# Redesigning a minibinder for a Nocardia TetR/AcrR family regulator

The target is a TetR/AcrR family transcriptional regulator from Nocardia.

Target sequence: MVKRGPYGKGIERRERILEAALHTIAERGFLATSVAELAEAVGLSQSGLLHYFGSKEELFVAVLRKRDELTVAAVPEPTPELLVQIIRRNTQVPGLIELFTHMQAAAADPRHPAHEYMRTHYELGTAGFAELIRGMQRAGTVPANVDPEVMATAFMALSDGLQSRWLIDPSLDMAFHLHQFWTQYTGMPFPSA

Starting binder: MTEAERLARALDRMSLWTIKQLLDIAEDYYAEVGTPRARAMYEQVRTEYRRRAREAARERGRR

Structure prediction before any mutation:
């Protein structure tokens, strides 16, 4: 049996706090969730909670990183349809869409903790989607004349914008618009399972 | 350590809510790709979720 040392116990506590924050924001909404409510949910004072994360801004960025980690763990080899399904599933956790939208706006300030998160999010997302497109070009299901990086940038921007609009108008069919963009941009049908 | 053993250790540290999120994504992934690896991951997460959900229901039922 391996006993956990002080570092292991502290790391586990930080992760439990982060999971509770993720759950609370997902369920109640980012705008409706205060640092005080998060601290209460995990049995800490506000200053105790912020001791683990530094600031509420860093806590919120950590929540987004945790969500990304869960998605990556579950989907090691994404497909275009899985990416659209992830976006569709986000409607079940609108508080995380709210959080992402607010952090995206805050990231325009290079001093805000969200700046580096968003920069990395865009870089890795664009690179990953572009590689997916290149694989489909090699398989003959996306035309060779499509620029993978340009398409990836546009698809990600559309995905983010559709989700922000969905918060205002939940009748918006995000998957339809992503499928239409793909078809118009590539001249090929959207790949399905 | 095997991939299944690594997943089991990760699941042990997750809350029931987090396991449910992982289960839903793993189900979608298995439905999309259909590989034995995706099936094994889905079934392992589902088994742990059901075990933990049963325990939670028994805790709520106690008075």
């Amino acid at each position: 049996m391996v006993k956990r040392g002080p570092y292991g116990k502290g790391i586990e506590r930080r992760e439990r706090i982060l999971e509770a924050a993720l759950h609370t924001i997902a369920e109640r909404g980012f705008l409706a969730t205060s640092v005080a409510e998060l601290a209460e949910a995990v049995g800490l004072s506000q200053s105790g909670l912020l001791h683990y994360f530094g600031s509420k801004e860093e806590l919120f960025v950590a929540v987004l990183r945790k969500r990304d980690e869960l998605t990556v763990a579950a989907v090691p080899e994404p497909t275009p349809e899985l990416l659209v399904q992830i976006i569709r599933r986000n409607t079940q956790v609108p508080g995380l869409i709210e959080l992402f939208t607010h952090m995206q706006a805050a990231a325009a300030d290079p001093r805000h903790p969200a700046h580096e998160y968003m920069r990395t999010h865009y870089e890795l997302g664009t690179a990953g989607f572009a590689e997916l497109i290149r694989g489909m070009q090699r398989a003959g299901t996306v035309p060779a004349n499509v620029d993978p990086e340009v398409m990836a940038t546009a698809f990600m921007a559309l995905s983010d914008g559709l989700q922000s609009r969905w918060l205002i108008d939940p009748s918006l069919d995000m998957a339809f618009h992503l499928h239409q963009f793909w078809t118009q941009y590539t001249g090929m049908p959207f790949p399905s399972a | 350590m095997t991939e299944a053993e690594r997943l089991a250790r990760a699941l042990d540290r997750m809350s029931l809510w987090t396991i449910k999120q992982l289960l839903d994504i793993a189900e979608d992934y298995y439905a999309e790709v259909g590989t034995p690896r995706a099936r094994a991951m889905y079934e392992q997460v589902r088994t742990e979720y059901r075990r933990r959900a049963r325990e939670a229901a028994r805790e709520r039922g106690r008075r």

All structures and binding outcomes here are computed predictions, not measurements.

## Round 1

In the binder's second helix, Thr18 goes to Ser and Val33 to Thr. The modelled interface improves greatly. Ser18 keeps the hydrogen bond to target Glu19 but gives up threonine's contact with target Leu70. Val33 has no steady partner, whereas Thr33 meets target Glu81, Ser192 and Ala193.

The pose also shifts, bringing the binder's first helix against target Ala73 and Ala74. The wider footprint may explain the gain, though neither replacement is tested alone. This design becomes the incumbent, the best so far and the base for further changes.

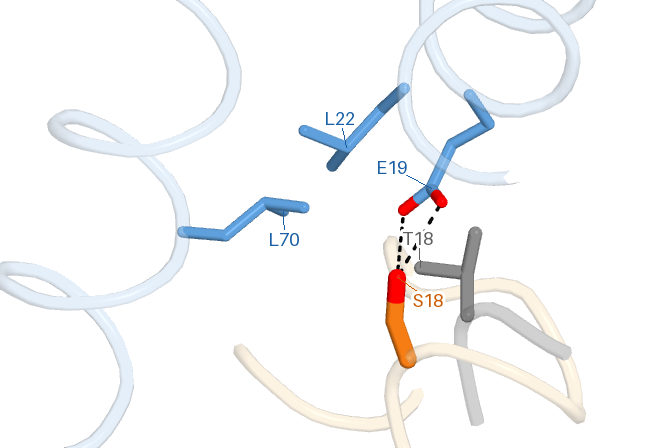
Thr18 to Ser near target Glu19, Leu22 and Leu70, with the old side chain gray, the new one orange and target residues blue. Throughout, dashed lines are the polar contacts of just the one model drawn; the description keeps to bonds found in a majority of the models.

## Round 2

The replacements are Ala10 to Phe in the first helix and Gln21 to Asn in the second. The modelled interface deteriorates sharply, leaving no reliable pose. In the incumbent, Ala10 rests against target Ala73 and Ala74, while Gln21 only grazes target Val93. A phenyl ring may not fit where the helices approach so closely. Both replacements are dropped.

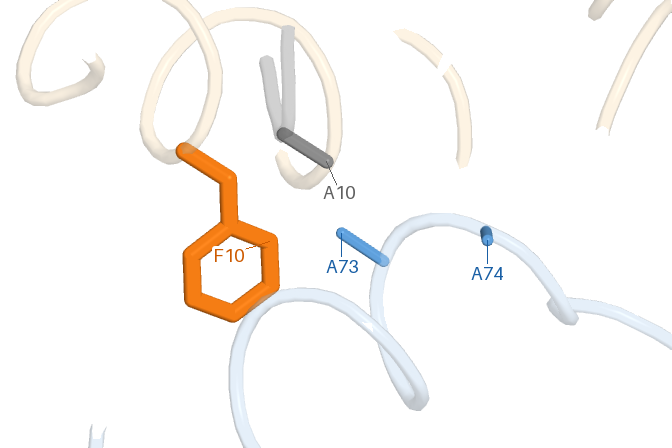
Ala10 to Phe beside target Ala73 and Ala74.

## Round 3

Arg13 to His in the first helix joins Met14 to Phe in the following loop and Gln21 to Asn. The result is a severe deterioration of the modelled interface, and the incumbent stays.

Arg13 forms a salt bridge with target Glu69, despite lying near the positive target Lys66, and Met14 brushes target Glu19 and Leu70. The variant cannot be placed with confidence, so its contacts offer no explanation. Asn21 is shared with round 2, but is isolated in neither.

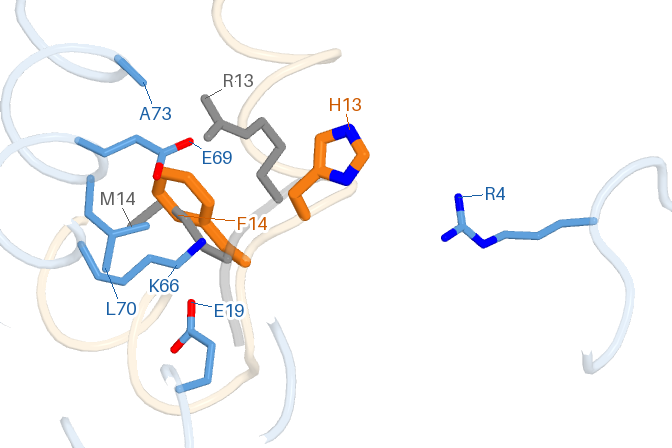
Arg13 to His and Met14 to Phe, with target Glu19, Lys66, Glu69 and Leu70.

## Round 4

With Arg13 to Leu, plus Ser18 to Asn and Leu22 to Ile in the second helix, the modelled interface deteriorates heavily. No dependable pose emerges. Leucine cannot reproduce the salt bridge to target Glu69, and asparagine may be too long for serine's hydrogen bond to target Glu19. The change at binder position 22, facing target Ala74, is chemically the mildest. The incumbent holds.

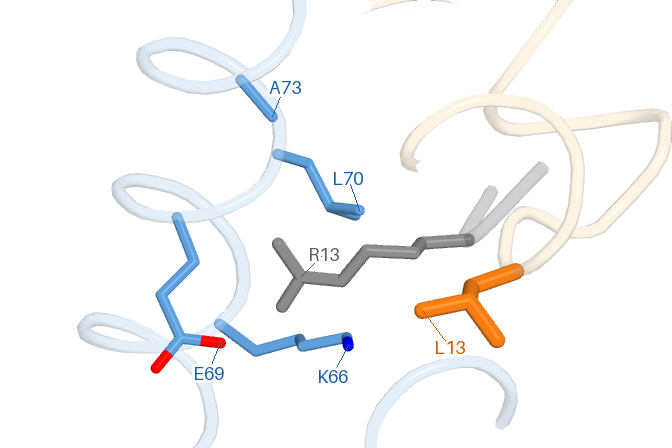
Arg13 to Leu among target Lys66, Glu69, Leu70 and Ala73.

## Round 5

Leu22 to Ile is paired with Asp28 to Gly, both in the binder's second helix. The modelled interface improves, making this the incumbent. Ile22 touches target Ala74 as leucine does. Gly28 gives up aspartate's salt bridge to target Arg89 and only skims target Gln85.

Elsewhere, binder Trp17 gains a hydrogen bond to target Glu27, and binder Arg13 loses both its attraction to target Glu69 and its repulsion from target Lys66. Neither salt bridge appears essential, and Ile22 alone is unlikely to explain round 4.

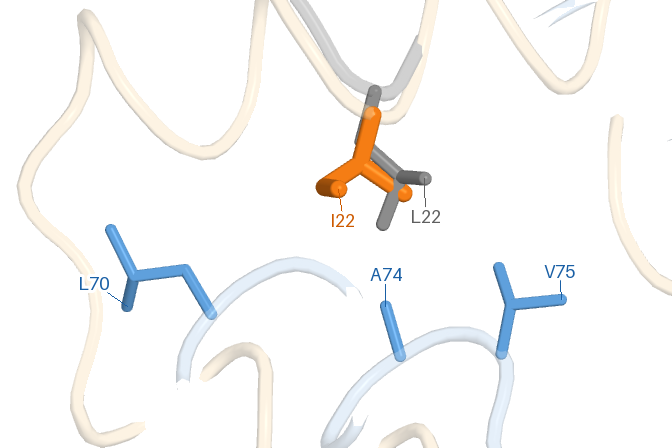
Leu22 to Ile facing target Leu70, Ala74 and Val75.

## Round 6

This round tries Ser18 to Arg, Thr35 to Tyr in the second loop, and Met41 to Val in the third helix. The modelled interface deteriorates drastically, with no credible pose, so none is kept. In the incumbent, Thr35 lightly touches the target's C-terminus, and Met41 brushes target Ala74, Val75 and Leu82. Arginine could in principle pair with target Glu19, but may be too bulky for serine's place.

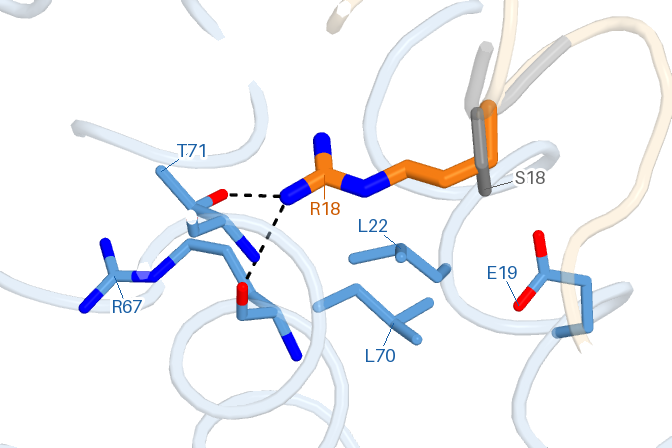
Ser18 to Arg with target Glu19, Leu22, Arg67, Leu70 and Thr71.

## Round 7

Two neighbours in the second helix change, Trp17 to Leu and Ser18 to Tyr. A steep deterioration of the modelled interface follows, and the binder has no trustworthy placement. Trp17 lies across target Leu22, His23 and Ala26 and donates a hydrogen bond to target Glu27. Leucine has neither the broad ring nor the donor, while Tyr18 may crowd target Glu19. The incumbent is unchanged.

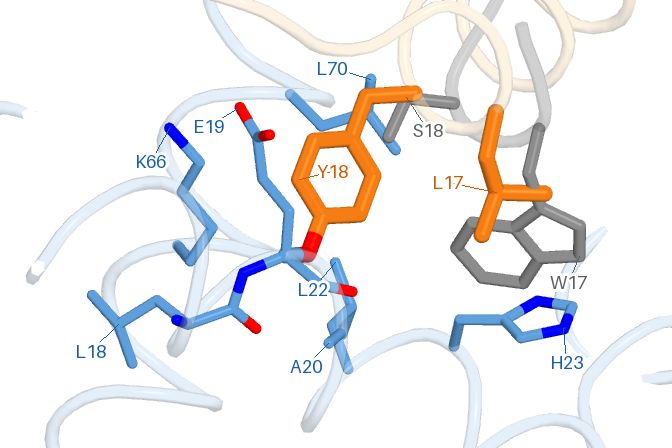
Trp17 to Leu and Ser18 to Tyr near target Glu19, Leu22, His23 and Leu70.

## Round 8

The binder takes Ile22 to Tyr, Thr33 to Val and, in the third helix, Arg60 to Glu. Its modelled interface deteriorates markedly, and the set is discarded.

The contacts do not explain this. Tyr22 still touches target Ala74 and adds a hydrogen bond to its backbone. Val33 retains threonine's contacts with target Glu81, Ser192 and Ala193, so these do not require a hydroxyl. Binder position 60 has no steady partner before or after.

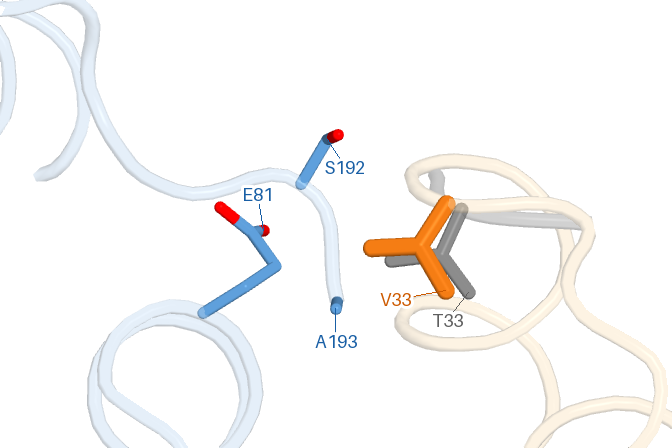
Thr33 to Val beside target Glu81, Ser192 and Ala193.

## Round 9

Trp17 to Pro comes with Gly28 to Asp, and the modelled interface deteriorates greatly. Pro17 reaches only target His23, losing tryptophan's contacts with target Leu22, Ala26 and Glu27. Asp28 restores the salt bridge to target Arg89, and binder Ser18 and Tyr29 gain hydrogen bonds. Taken with round 7, this suggests that the indole ring is hard to replace. The incumbent remains.

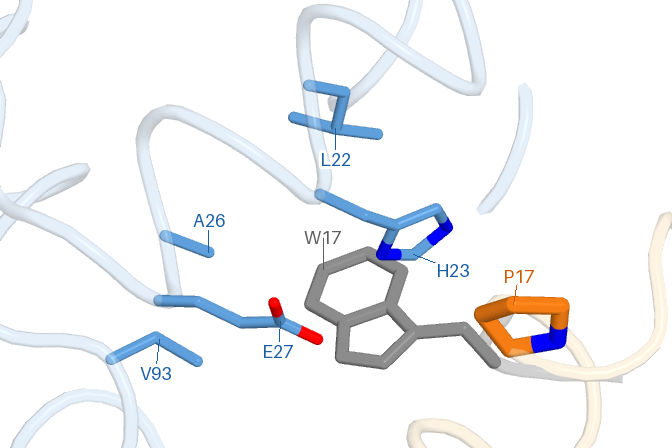
Trp17 to Pro with target Leu22, His23, Ala26, Glu27 and Val93.

## Round 10

Leu7 to Ile in the first helix accompanies Ile25 to Thr and Tyr29 to Arg in the second. The modelled interface deteriorates by a wide margin, so nothing carries forward.

In a shifted pose, binder position 7 moves from target Ala74 to Pro76, and position 25 leaves target Ile86 and Arg89 for Ala74. Arg29 keeps target Leu82 and hydrogen-bonds to the Ala74 backbone, but loses target Glu81 and Ala193. Binder Ser15 and Trp17 also lose hydrogen bonds. Making this face more polar plausibly unseats the helix.

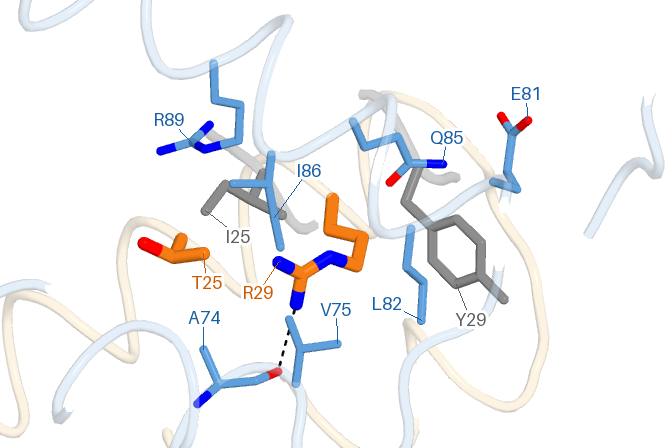
Tyr29 to Arg and Ile25 to Thr, with target Ala74, Glu81, Leu82, Ile86 and Arg89.

## Round 11

The second helix receives Tyr29 to His and Glu32 to Met. Together they make the modelled interface deteriorate sharply. Of tyrosine's target partners, His29 keeps only Leu82. Met32 removes the repulsion from target Glu81 and adds contacts with target Leu82, Gln85 and Ala193.

However, the pose shifts: binder Leu7 and Ala10 leave the target's alanines, and Trp17 loses its bond to target Glu27. These distant losses may outweigh the local gain. The incumbent stands.

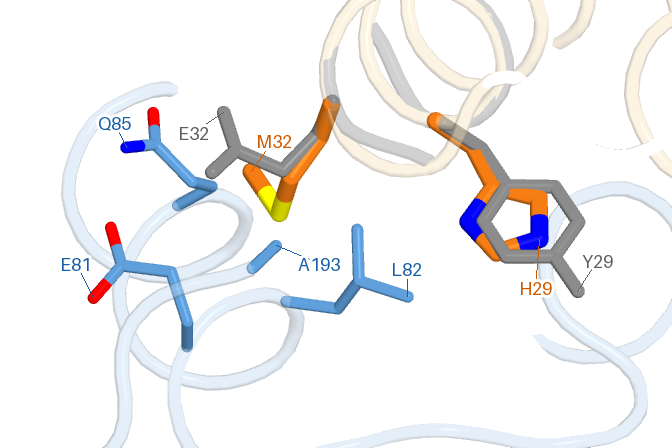
Glu32 to Met and Tyr29 to His near target Glu81, Leu82, Gln85 and Ala193, with the old binder laid onto the new pose.

## Round 12

Asp24 to Tyr in the second helix is combined with Thr47 to Asp and Arg50 to Glu in the third. The modelled interface improves, and all three enter the incumbent.

Asp24 scarcely reaches target Arg89, whereas Tyr24 lies against target Arg88, Arg89 and Gln92 and hydrogen-bonds to that glutamine. An aromatic ring suits such long side chains with flat polar ends. Binder Trp17, Ile25 and Met41 also gain contacts with target Val93, Gln85 and Leu82, respectively. Tyr24 is the likeliest cause, since positions 47 and 50 have no steady target contact, but their charge changes could contribute.

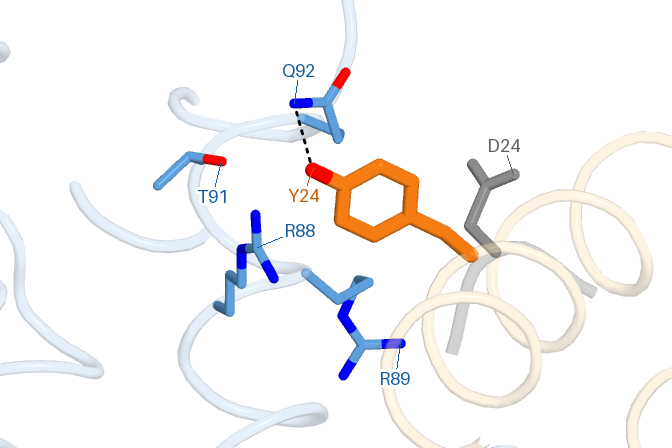
Asp24 to Tyr with target Arg88, Arg89, Thr91 and Gln92.

## Round 13

After Arg6 to Lys in the first helix, Ser18 to Gly and Tyr24 to Gln, the modelled interface deteriorates. Lys6 loses arginine's contact with target Pro76, Gly18 has no hydroxyl for target Glu19, and Gln24 merely grazes target Arg89 and Gln92. Each replacement removes an interaction, so the cost may be shared. None is retained.

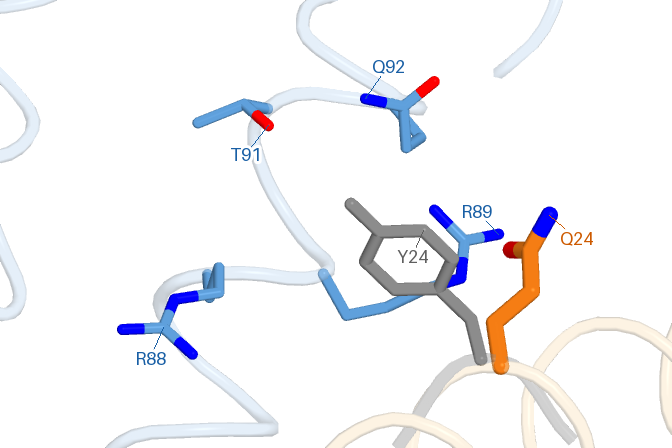
Tyr24 to Gln beside target Arg88, Arg89, Thr91 and Gln92.

## Round 14

The binder replacements are Ala10 to Glu, Ile22 to Leu and Glu32 to Asp. Deterioration of the modelled interface is large, and the incumbent stays.

Local contacts explain little. Glu10 and Leu22 still meet target Ala73 and Ala74, respectively, and Asp32 remains near the like-charged target Glu81 while adding a hydrogen bond to target Gln85. Losses elsewhere may matter more, including the backbone hydrogen bond between binder Ser15 and target Glu19.

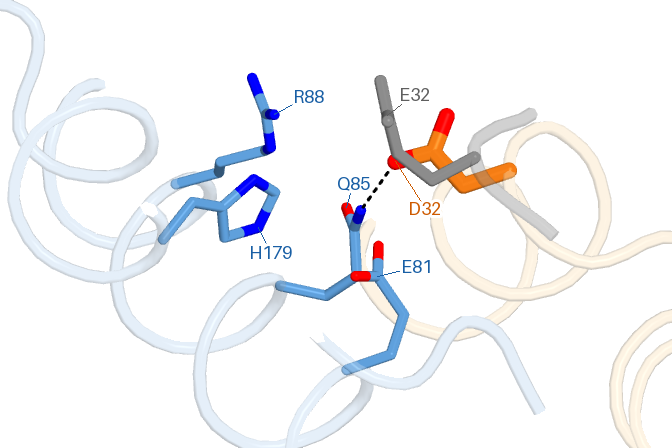
Glu32 to Asp with target Glu81, Gln85, Arg88 and His179.

## Round 15

In the third helix, Arg37 goes to His and Met41 to Arg. The modelled interface deteriorates severely, and both are rejected. His37 loses arginine's faint contacts with target Glu77, Thr79 and Leu82. Arg41 trades methionine's contact with target Leu82 for target Pro76 and a hydrogen bond to the Ala74 backbone. Binder Leu7, Trp17 and Tyr29 also lose contacts. Burying a charge beside this hydrophobic patch may be costly.

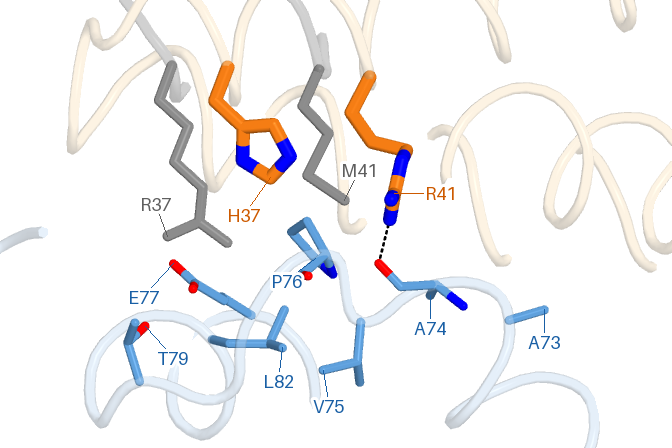
Met41 to Arg and Arg37 to His near target Ala74, Pro76, Glu77, Thr79 and Leu82.

## What this target wants

The best design comes from round 12, and its modelled interface is confident and greatly improved over the start. It carries Thr18 to Ser, Leu22 to Ile, Asp24 to Tyr, Asp28 to Gly, Val33 to Thr, Thr47 to Asp and Arg50 to Glu.

Final binder: MTEAERLARALDRMSLWSIKQILYIAEGYYAETGTPRARAMYEQVRDEYERRAREAARERGRR

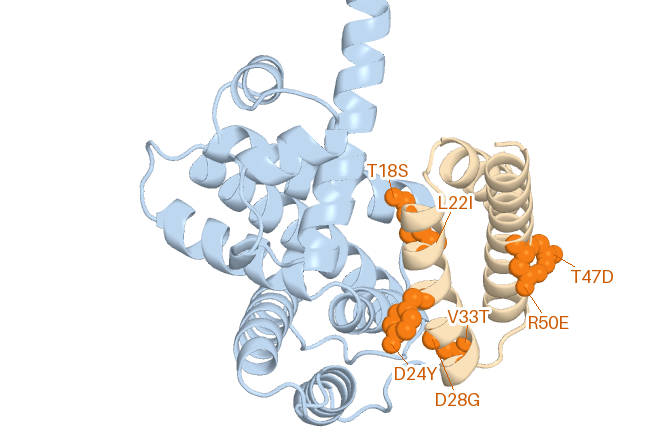
The final complex, with the target pale blue, the binder pale orange and side chains that differ from the start as orange spheres.

Because replacements always come in groups, preferences at single positions are inferences. The predictions favor an interface carried by the binder's second helix. At one end, Trp17 spreads its ring over target Leu22, His23, Ala26 and Val93, while Ser18 and the loop residue Ser15 offer small hydrogen-bonding side chains to target Glu19.

Further along, they favor aromatic Tyr24 against target Arg88, Arg89 and Gln92, hydrophobic Ile22 and Ile25 against target Ala74 and Ile86, and Tyr29 over target Leu82, with Thr33 reaching toward the target's C-terminus. Binder Leu7, Ala10 and Met41 give nonpolar support from the flanking helices.

The predictions disfavor designs that remove Trp17, put a bulky residue or glycine at position 18, or make positions 25, 29 or 41 more polar. Extra polar contacts are no guarantee: the salt bridge to target Arg89 is dispensable, and every variant that gains a hydrogen bond to the target's Ala74 backbone has a much poorer modelled interface.